# Side-chain swaps in a minibinder against a MarR family regulator

The target is a MarR family transcriptional regulator from Actinomycetes.

Target sequence: MYMSDDNKPIGWWLKELDRLIEASLDSVLATEGLSRRQWQALNAASEEQPIAVALAPFLAGDPAELAAVTDPLAGRGWLDGEQLTPAGRAALDRLTERMTAQRRRLTAGIDATEYAMAVDVLRRMAVNARS

Starting binder sequence: MSLEELFKIVEDYFEELLRKGKFTPKQKKFIELYEEAVKELVKLIEEEGVFSSDEQIFKLFMFFYKFAKKEGESDEEIVEAFKEIQKILSQ

The predicted pose of the binder on its target:
Amino acid sequence: MYMSDDNKPIGWWLKELDRLIEASLDSVLATEGLSRRQWQALNAASEEQPIAVALAPFLAGDPAELAAVTDPLAGRGWLDGEQLTPAGRAALDRLTERMTAQRRRLTAGIDATEYAMAVDVLRRMAVNARS
Amino acid sequence: MSLEELFKIVEDYFEELLRKGKFTPKQKKFIELYEEAVKELVKLIEEEGVFSSDEQIFKLFMFFYKFAKKEGESDEEIVEAFKEIQKILSQ
Repeated sequence: MYMSDDNKPIGWWLKELDRLIEASLDSVLATEGLSRRQWQALNAASEEQPIAVALAPFLAGDPAELAAVTDPLAGRGWLDGEQLTPAGRAALDRLTERMTAQRRRLTAGIDATEYAMAVDVLRRMAVNARS
Repeated sequence: MSLEELFKIVEDYFEELLRKGKFTPKQKKFIELYEEAVKELVKLIEEEGVFSSDEQIFKLFMFFYKFAKKEGESDEEIVEAFKEIQKILSQ
């Protein structure tokens, strides 16, 4: 059943917005054919953080799982071992720019006061829900 | 809400967690480093806008790792501490 925007409760909007924010990231990554883990591997390399360590919160520690993330990046010439190549740096910068633009678009036309009020309301609801 | 007010909310949350919990001195140290990482994430969100949940966890770990590494903690212990704290906070 399709509801108009005027009739949708806050819970529907919370779920939909979360989905849309995730989809926005995925759509940027899809332009380069990247997974979220591959994106994170590039970021880790740029910060000189060991890739295995950076991905540990998301991976089960299986070396094959890590290789499945990094081997395609090496195959593109974006990684050389743990090091970000010049081509990898260019790709990272390009993707970062697109993601920053997407984040800014999310709040376009919403002034800082409106945004702050929405955040405060959601925070207070979360406090109530935990009490 | 100012950044200072947001930091206060984070600080109050972790103060209560540490007061109510039964943590070893080592666990308390990691929880305090985690709190500092959360403050950095809050600052990043205020500067750059909304991140997906997946990206927030990734950024949070990057800050946590950096702080814990500066304190001389091993990579293995940092990863385990992060996972343990995530589990505690999700309960």

All structures and outcomes here are computed predictions, with no binding measurements behind them.

## Tyr65Pro

What does proline do in place of a tyrosine in the binder's third helix?

Prediction: Tyr65Pro is computed to be unfavorable, so the starting design remains the running best. Tyrosine rests against target Gln49 and Val53, whereas proline only grazes Gln49. Losing the ring probably costs useful packing, and proline may also strain the helix.

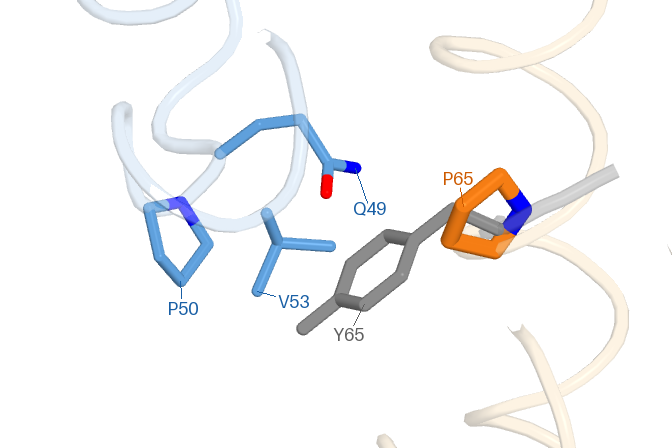
Tyr65Pro beside target Gln49, Pro50 and Val53, with the old side chain gray, the new one orange and target residues blue. Throughout, dashed lines are the polar contacts of just the one model drawn; the text follows the consensus of the predictions, so the two can differ.

## Met62Gln

How does a polar side chain fare one turn earlier in that helix?

Prediction: Met62Gln is predicted to strengthen binding and joins the running best. Glutamine keeps methionine's contact with target Glu47 and adds a hydrogen bond to Asn43, suggesting that an amide suits this polar patch. Elsewhere, binder Asp54 gains a salt bridge to target Arg36.

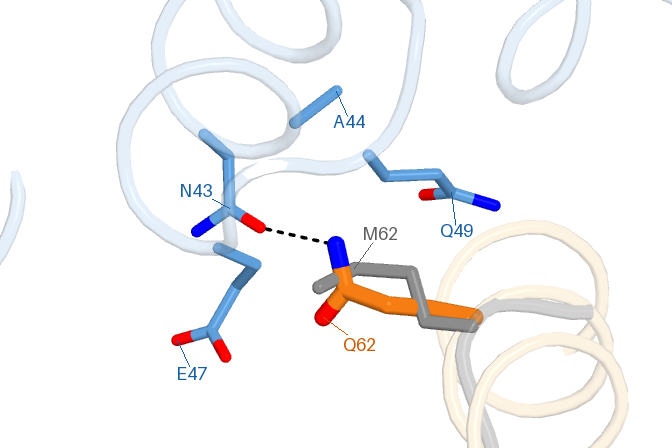
Met62Gln with target Asn43, Ala44, Glu47 and Gln49.

## Ile9Val and Phe51Val

What happens when binder residues in helix 1 and the loop before helix 3 both become valine?

Prediction: Ile9Val with Phe51Val comes out far behind in the prediction and is dropped. Position 9 loses its contact with target Arg123, while position 51 leaves target Arg103 and merely brushes Ile21. Valine may be too short to reach these arginines, though the cost of each swap is unknown.

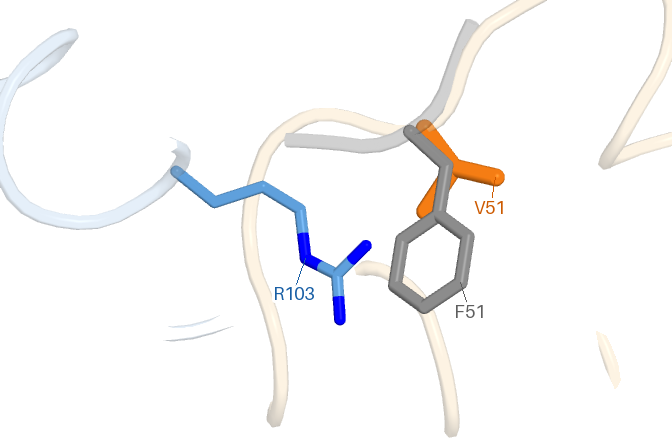
Phe51Val beside target Arg103.

## Phe58Met

Can methionine stand in for an aromatic ring in binder helix 3?

Prediction: Phe58Met is predicted to weaken binding, so phenylalanine stays. The ring lies against target Gln40, Asn43 and the target's own Phe58, while methionine touches Trp39 and Gln40. Hydrogen bonds from binder Asp54 to target Gln40 and binder Gln62 to target Asn43 also disappear. The rigid ring may help seat its neighbors.

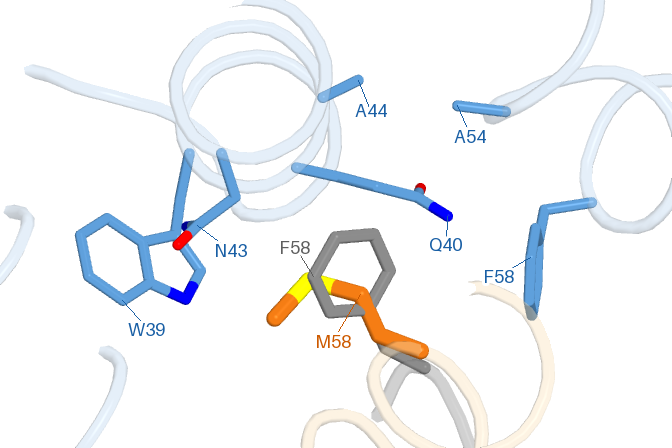
Phe58Met among target Trp39, Gln40, Asn43 and Phe58.

## Glu48Lys, Val50Thr and Asp54Pro

What follows from changing binder helix 2, helix 3 and the loop between them together?

Prediction: Glu48Lys, Val50Thr and Asp54Pro are computed to be highly unfavorable as a set, and none is kept. The mutant cannot be placed reliably, so its contacts are unknown. Previously, Glu48 pairs with target Arg103, Val50 touches target Ile21 and Leu106, and Asp54 pairs with target Arg36 and Arg37. Charge reversal, added polarity and a constrained backbone could each contribute.

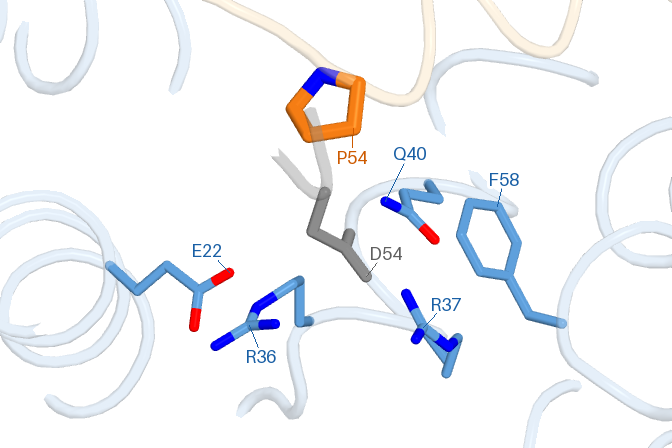
Asp54Pro, overlaid on the earlier design's pose, near target Glu22, Arg36, Arg37 and Gln40.

## Glu47Lys

Does reversing a charge in binder helix 2 matter?

Prediction: Glu47Lys comes out about level in the prediction, leaving the running best unchanged. Either residue makes a backbone hydrogen bond with target Arg104, which may explain why side-chain charge matters little.

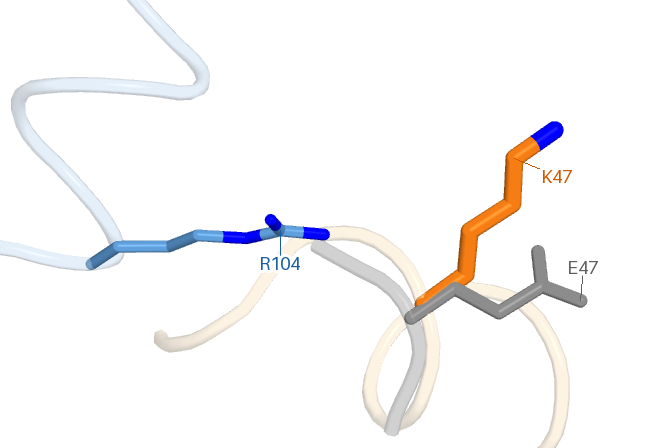
Binder Glu47Lys beside target Arg104.

## Glu48Gln

What if the next residue in binder helix 2 becomes uncharged?

Prediction: Glu48Gln is computed to be roughly neutral and is not adopted. The salt bridge to target Arg103 becomes a hydrogen bond, and glutamine also touches Thr100. A neutral polar partner seems sufficient here, even though binder Asp54 also loses its contact with target Arg36.

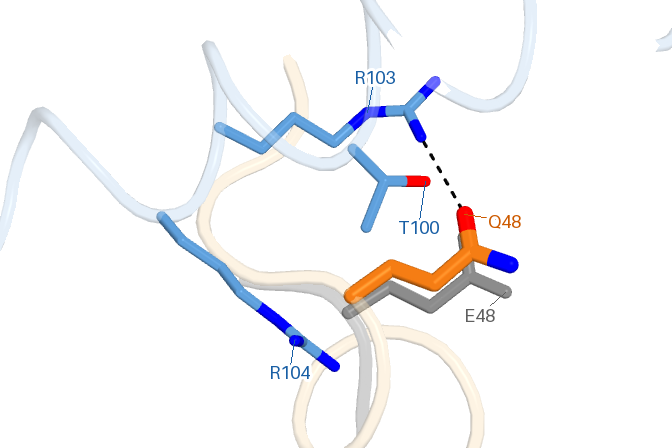
Glu48Gln with target Thr100, Arg103 and Arg104.

## Glu47Lys and Lys59Phe

How does the charge reversal at binder position 47 fare alongside a new ring in helix 3?

Prediction: Glu47Lys with Lys59Phe is predicted to strengthen binding, and both enter the running best. Position 47 keeps its backbone hydrogen bond with target Arg104. Phe59 settles against target Asn43, which lysine scarcely reaches. Since Glu47Lys alone changes little, the gain probably comes from the ring's broad packing surface.

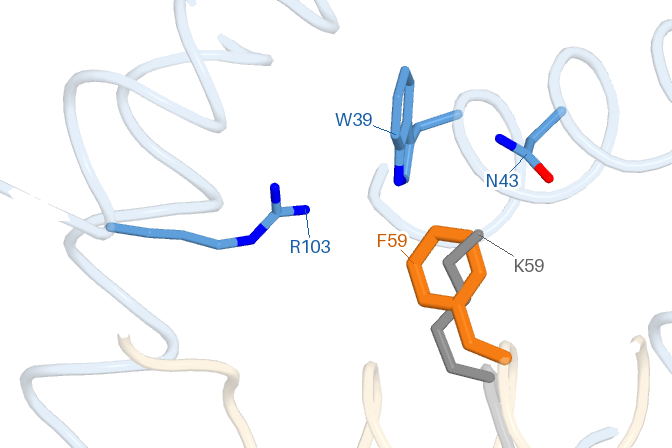
Lys59Phe with target Trp39, Asn43 and Arg103.

## Val50Glu, Phe51Tyr and Lys66Asn

What comes of a more polar binder loop combined with an amide in helix 3?

Prediction: Val50Glu, Phe51Tyr and Lys66Asn together are predicted to weaken binding greatly and are discarded. Glu50 keeps target Leu106 and hydrogen-bonds to Tyr115, but loses Ile21. Tyr51 still lies against target Arg103, while Asn66 gives up the salt bridge to target Glu47. That loss and a charge on a hydrophobic patch are both plausible causes.

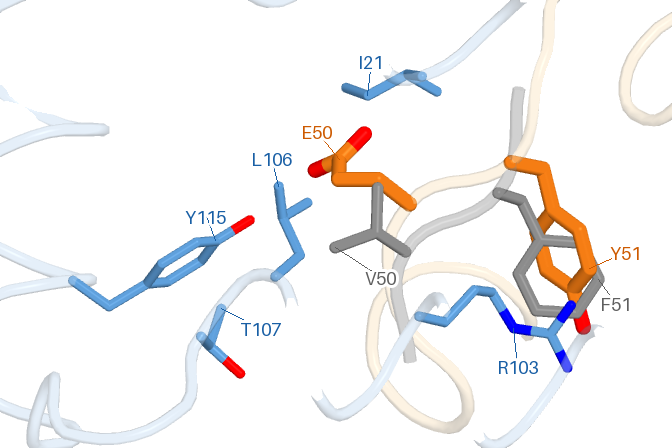
Val50Glu and Phe51Tyr near target Ile21, Arg103, Leu106 and Tyr115.

## Asp54Glu and Phe58Gln

How does binder helix 3 respond to a longer acid and an amide in place of a ring?

Prediction: Asp54Glu with Phe58Gln falls far behind the running best in the prediction. Glu54 retains the salt bridges to target Arg36 and Arg37 but loses the hydrogen bond to Gln40. Gln58 touches only target Gln40, and neither new residue reaches target Phe58. Preserving the charge pairs is apparently not enough when the surrounding packing thins.

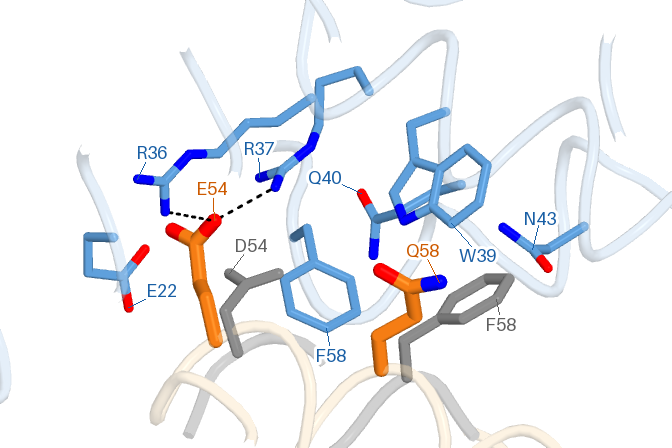
Asp54Glu and Phe58Gln with target Arg36, Arg37, Gln40, Asn43 and Phe58.

## Phe58Leu and Asp75Val

What do branched hydrophobic residues do in binder helices 3 and 4?

Prediction: Phe58Leu with Asp75Val is computed to be strongly unfavorable and is not kept. Leucine holds target Gln40 and Asn43 but trades target Phe58 for Trp39. Position 75 touches target Val53 either way. Farther off, binder Lys47 and Glu48 lose their bonds to target Arg104 and Arg103, hinting at a shifted fit. The local contacts alone do not explain so large a drop.

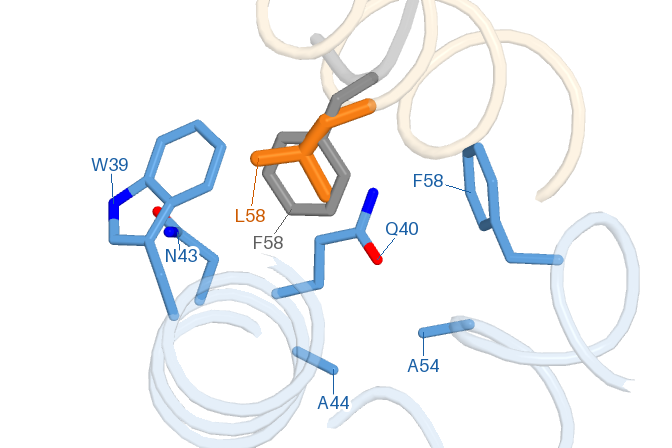
Phe58Leu among target Trp39, Gln40, Asn43 and Phe58.

## Val42Ala, Ile57Lys and Phe61Met

What is the effect of replacing three hydrophobic residues across binder helices 2 and 3?

Prediction: The mutant with Val42Ala, Ile57Lys and Phe61Met comes out ahead in the prediction and becomes the running best. Position 42 has no lasting target contact before or after. Lys57, like isoleucine, leans on target Phe58, presumably through its hydrocarbon stem. Met61 keeps target Val53 and Pro57 but loses Ala54. Binder Phe59 now reaches target Trp39, and binder Gln62 reaches target Gln49, so the helix may sit better. No single swap can be credited.

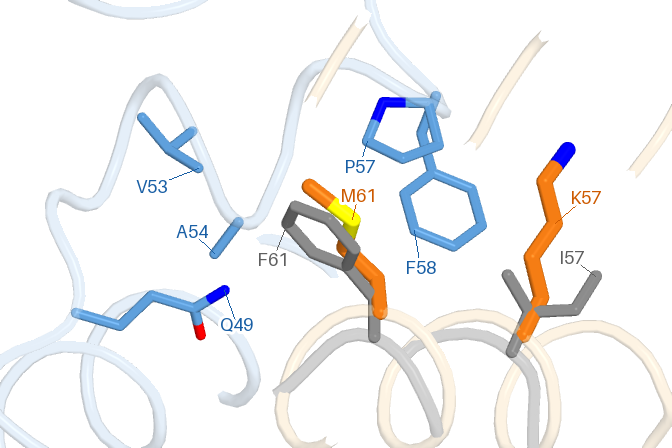
Phe61Met and Ile57Lys near target Val53, Ala54, Pro57 and Phe58.

## Ser52Lys, Phe59Asp and Val79Phe

What if the binder gains charges in its loop and helix 3, plus a ring in helix 4?

Prediction: Ser52Lys, Phe59Asp and Val79Phe together are predicted to weaken binding sharply and are dropped. No dependable bound arrangement emerges. In the running best, Ser52 meets target Ile21 and Glu22, Phe59 meets target Trp39 and Asn43, and Val79 meets target Val53 and Ala56. Losing the ring at 59 or crowding the other sites could be responsible.

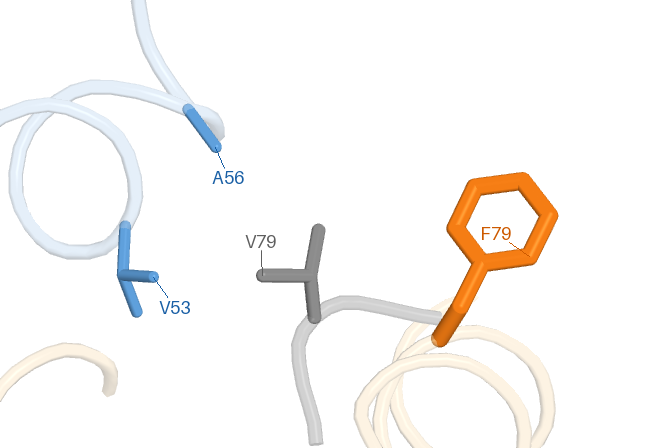
Val79Phe, overlaid on the earlier design's pose, beside target Val53 and Ala56.

## Met1Tyr and Ser52His

How do rings fare at the binder's N-terminus and in its loop before helix 3?

Prediction: Met1Tyr with Ser52His is computed to be unfavorable, and the running best stands. Tyr1 makes fuller contact with target Arg123 than methionine does, and His52 keeps serine's partners, target Ile21 and Glu22. However, binder Asp54 loses its salt bridge to target Arg36, perhaps displaced by the bulkier histidine.

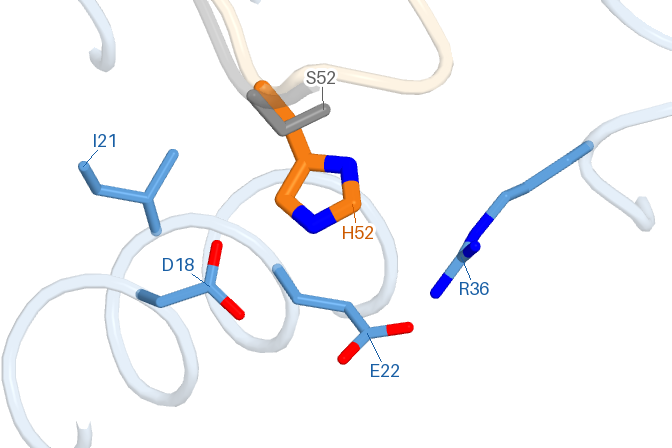
Ser52His with target Asp18, Ile21, Glu22 and Arg36.

## Met1Trp, Glu55Tyr and Phe58Leu

What happens when leucine at binder position 58 comes with new rings at the N-terminus and in helix 3?

Prediction: Met1Trp, Glu55Tyr and Phe58Leu come out behind in the prediction, and none is retained. Trp1 goes beyond methionine's glancing touch to meet target Val119 and Arg123. Tyr55 exchanges a salt bridge with target Arg103 for broad contact, including Leu25, Trp39 and Met99, and a hydrogen bond to Asp26. Leu58 loses target Asn43, and binder Asp54 and Gln62 lose hydrogen bonds, as with Phe58Met. The added packing apparently cannot offset these losses.

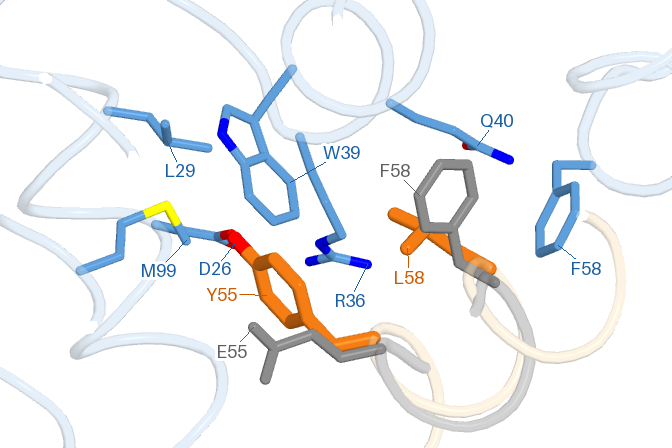
Glu55Tyr and Phe58Leu near target Asp26, Arg36, Trp39, Gln40, Phe58 and Met99.

## Met61Ile

Does branching matter at position 61 of binder helix 3?

Prediction: Met61Ile is predicted to leave binding about the same, so methionine stays. Isoleucine keeps target Pro57 but loses Val53, and binder Glu48 loses its salt bridge. New contacts, such as binder Phe58 with target Trp39, may compensate.

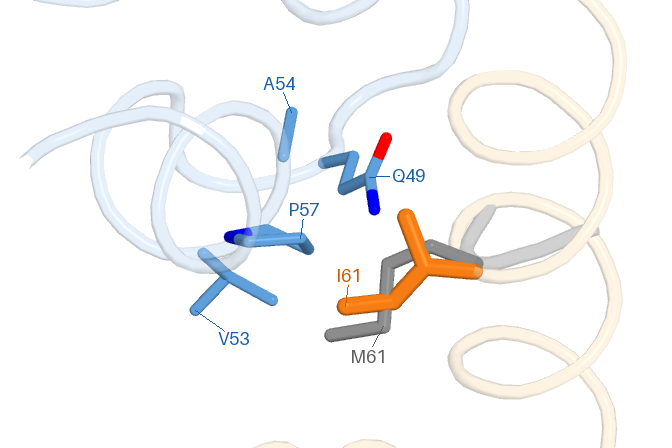
Met61Ile with target Gln49, Val53, Ala54 and Pro57.

## Glu48Asn and Asp54Trp

What results from replacing acids in binder helices 2 and 3 with an amide and a large ring?

Prediction: Glu48Asn with Asp54Trp is computed to be about neutral and is not carried forward. Asn48 only skims target Arg103, where glutamate forms a salt bridge. Trp54 gives up the charge pairs with target Arg36 and Arg37 but spreads over Glu22, Arg36, Trp39 and Gln40. This packing, and relief from repulsion by target Glu22, may balance the losses.

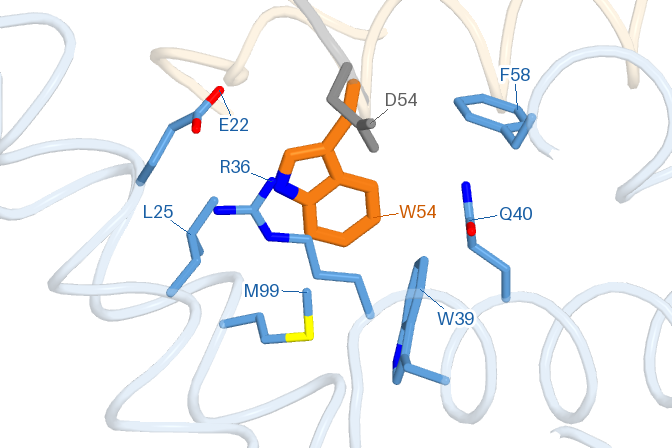
Asp54Trp among target Glu22, Arg36, Trp39 and Gln40.

## Phe58Gly and Gln62Ser

How do smaller residues fare on neighboring turns of binder helix 3?

Prediction: Phe58Gly with Gln62Ser is predicted to weaken binding and is set aside. Glycine hardly reaches target Gln40 and Phe58, which the ring covers. Ser62 hydrogen-bonds to target Gln49 but loses Asn43 and Glu47, and binder Asp54 loses its bonds to target Arg36 and Gln40. A gap in the interface and a more flexible helix are likely contributors.

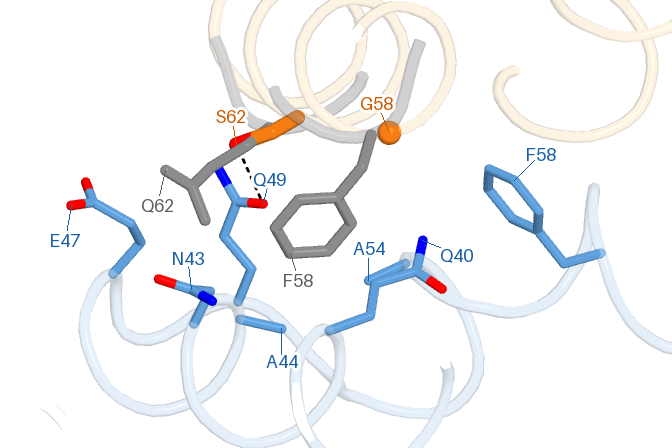
Phe58Gly and Gln62Ser near target Gln40, Asn43, Glu47, Gln49 and Phe58.

## The final design

The overall best carries Val42Ala, Glu47Lys, Ile57Lys, Lys59Phe, Phe61Met and Met62Gln, and comes out far ahead of the start in the prediction.

Final binder sequence: MSLEELFKIVEDYFEELLRKGKFTPKQKKFIELYEEAVKELAKLIEKEGVFSSDEQKFFLMQFFYKFAKKEGESDEEIVEAFKEIQKILSQ

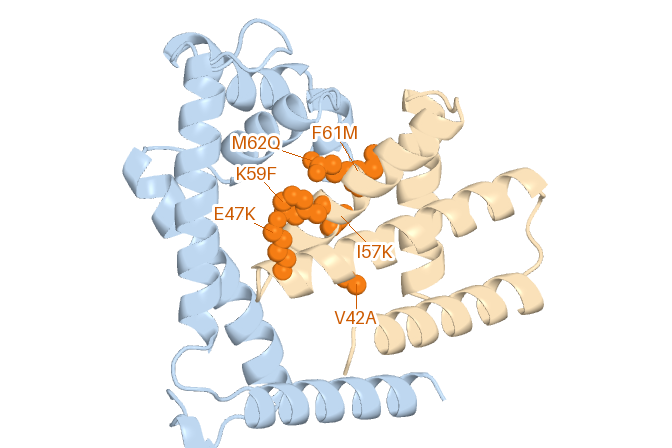
The final complex, with the target pale blue, the binder pale orange and side chains that differ from the start as orange spheres.

## What this target wants

The predictions favor an interface centered on binder helix 3. They prefer phenylalanine at 58 against target Gln40, Asn43 and Phe58, another at 59 against target Trp39 and Asn43, and glutamine at 62 to hydrogen-bond with target Asn43. Binder Tyr65 and a hydrophobic residue at 61, either methionine or isoleucine, cover the target stretch from Gln49 to Pro57.

Around this core, the favored designs keep hydrophobic Val50 and Phe51 against target Ile21, Leu106 and Arg103, a small residue at 52, and salt bridges from binder Glu55 and Lys66 to target Arg103 and Glu47, although this evidence comes from combined swaps. The acids at binder positions 48 and 54 appear replaceable when other contacts compensate.

The predictions disfavor proline in helix 3 and every mutant that replaces binder Phe58. Mutants that put charge into the binder's loop at 50 or 52 also fare poorly, and extra aromatic contacts bring no predicted gain when the central ones are disturbed.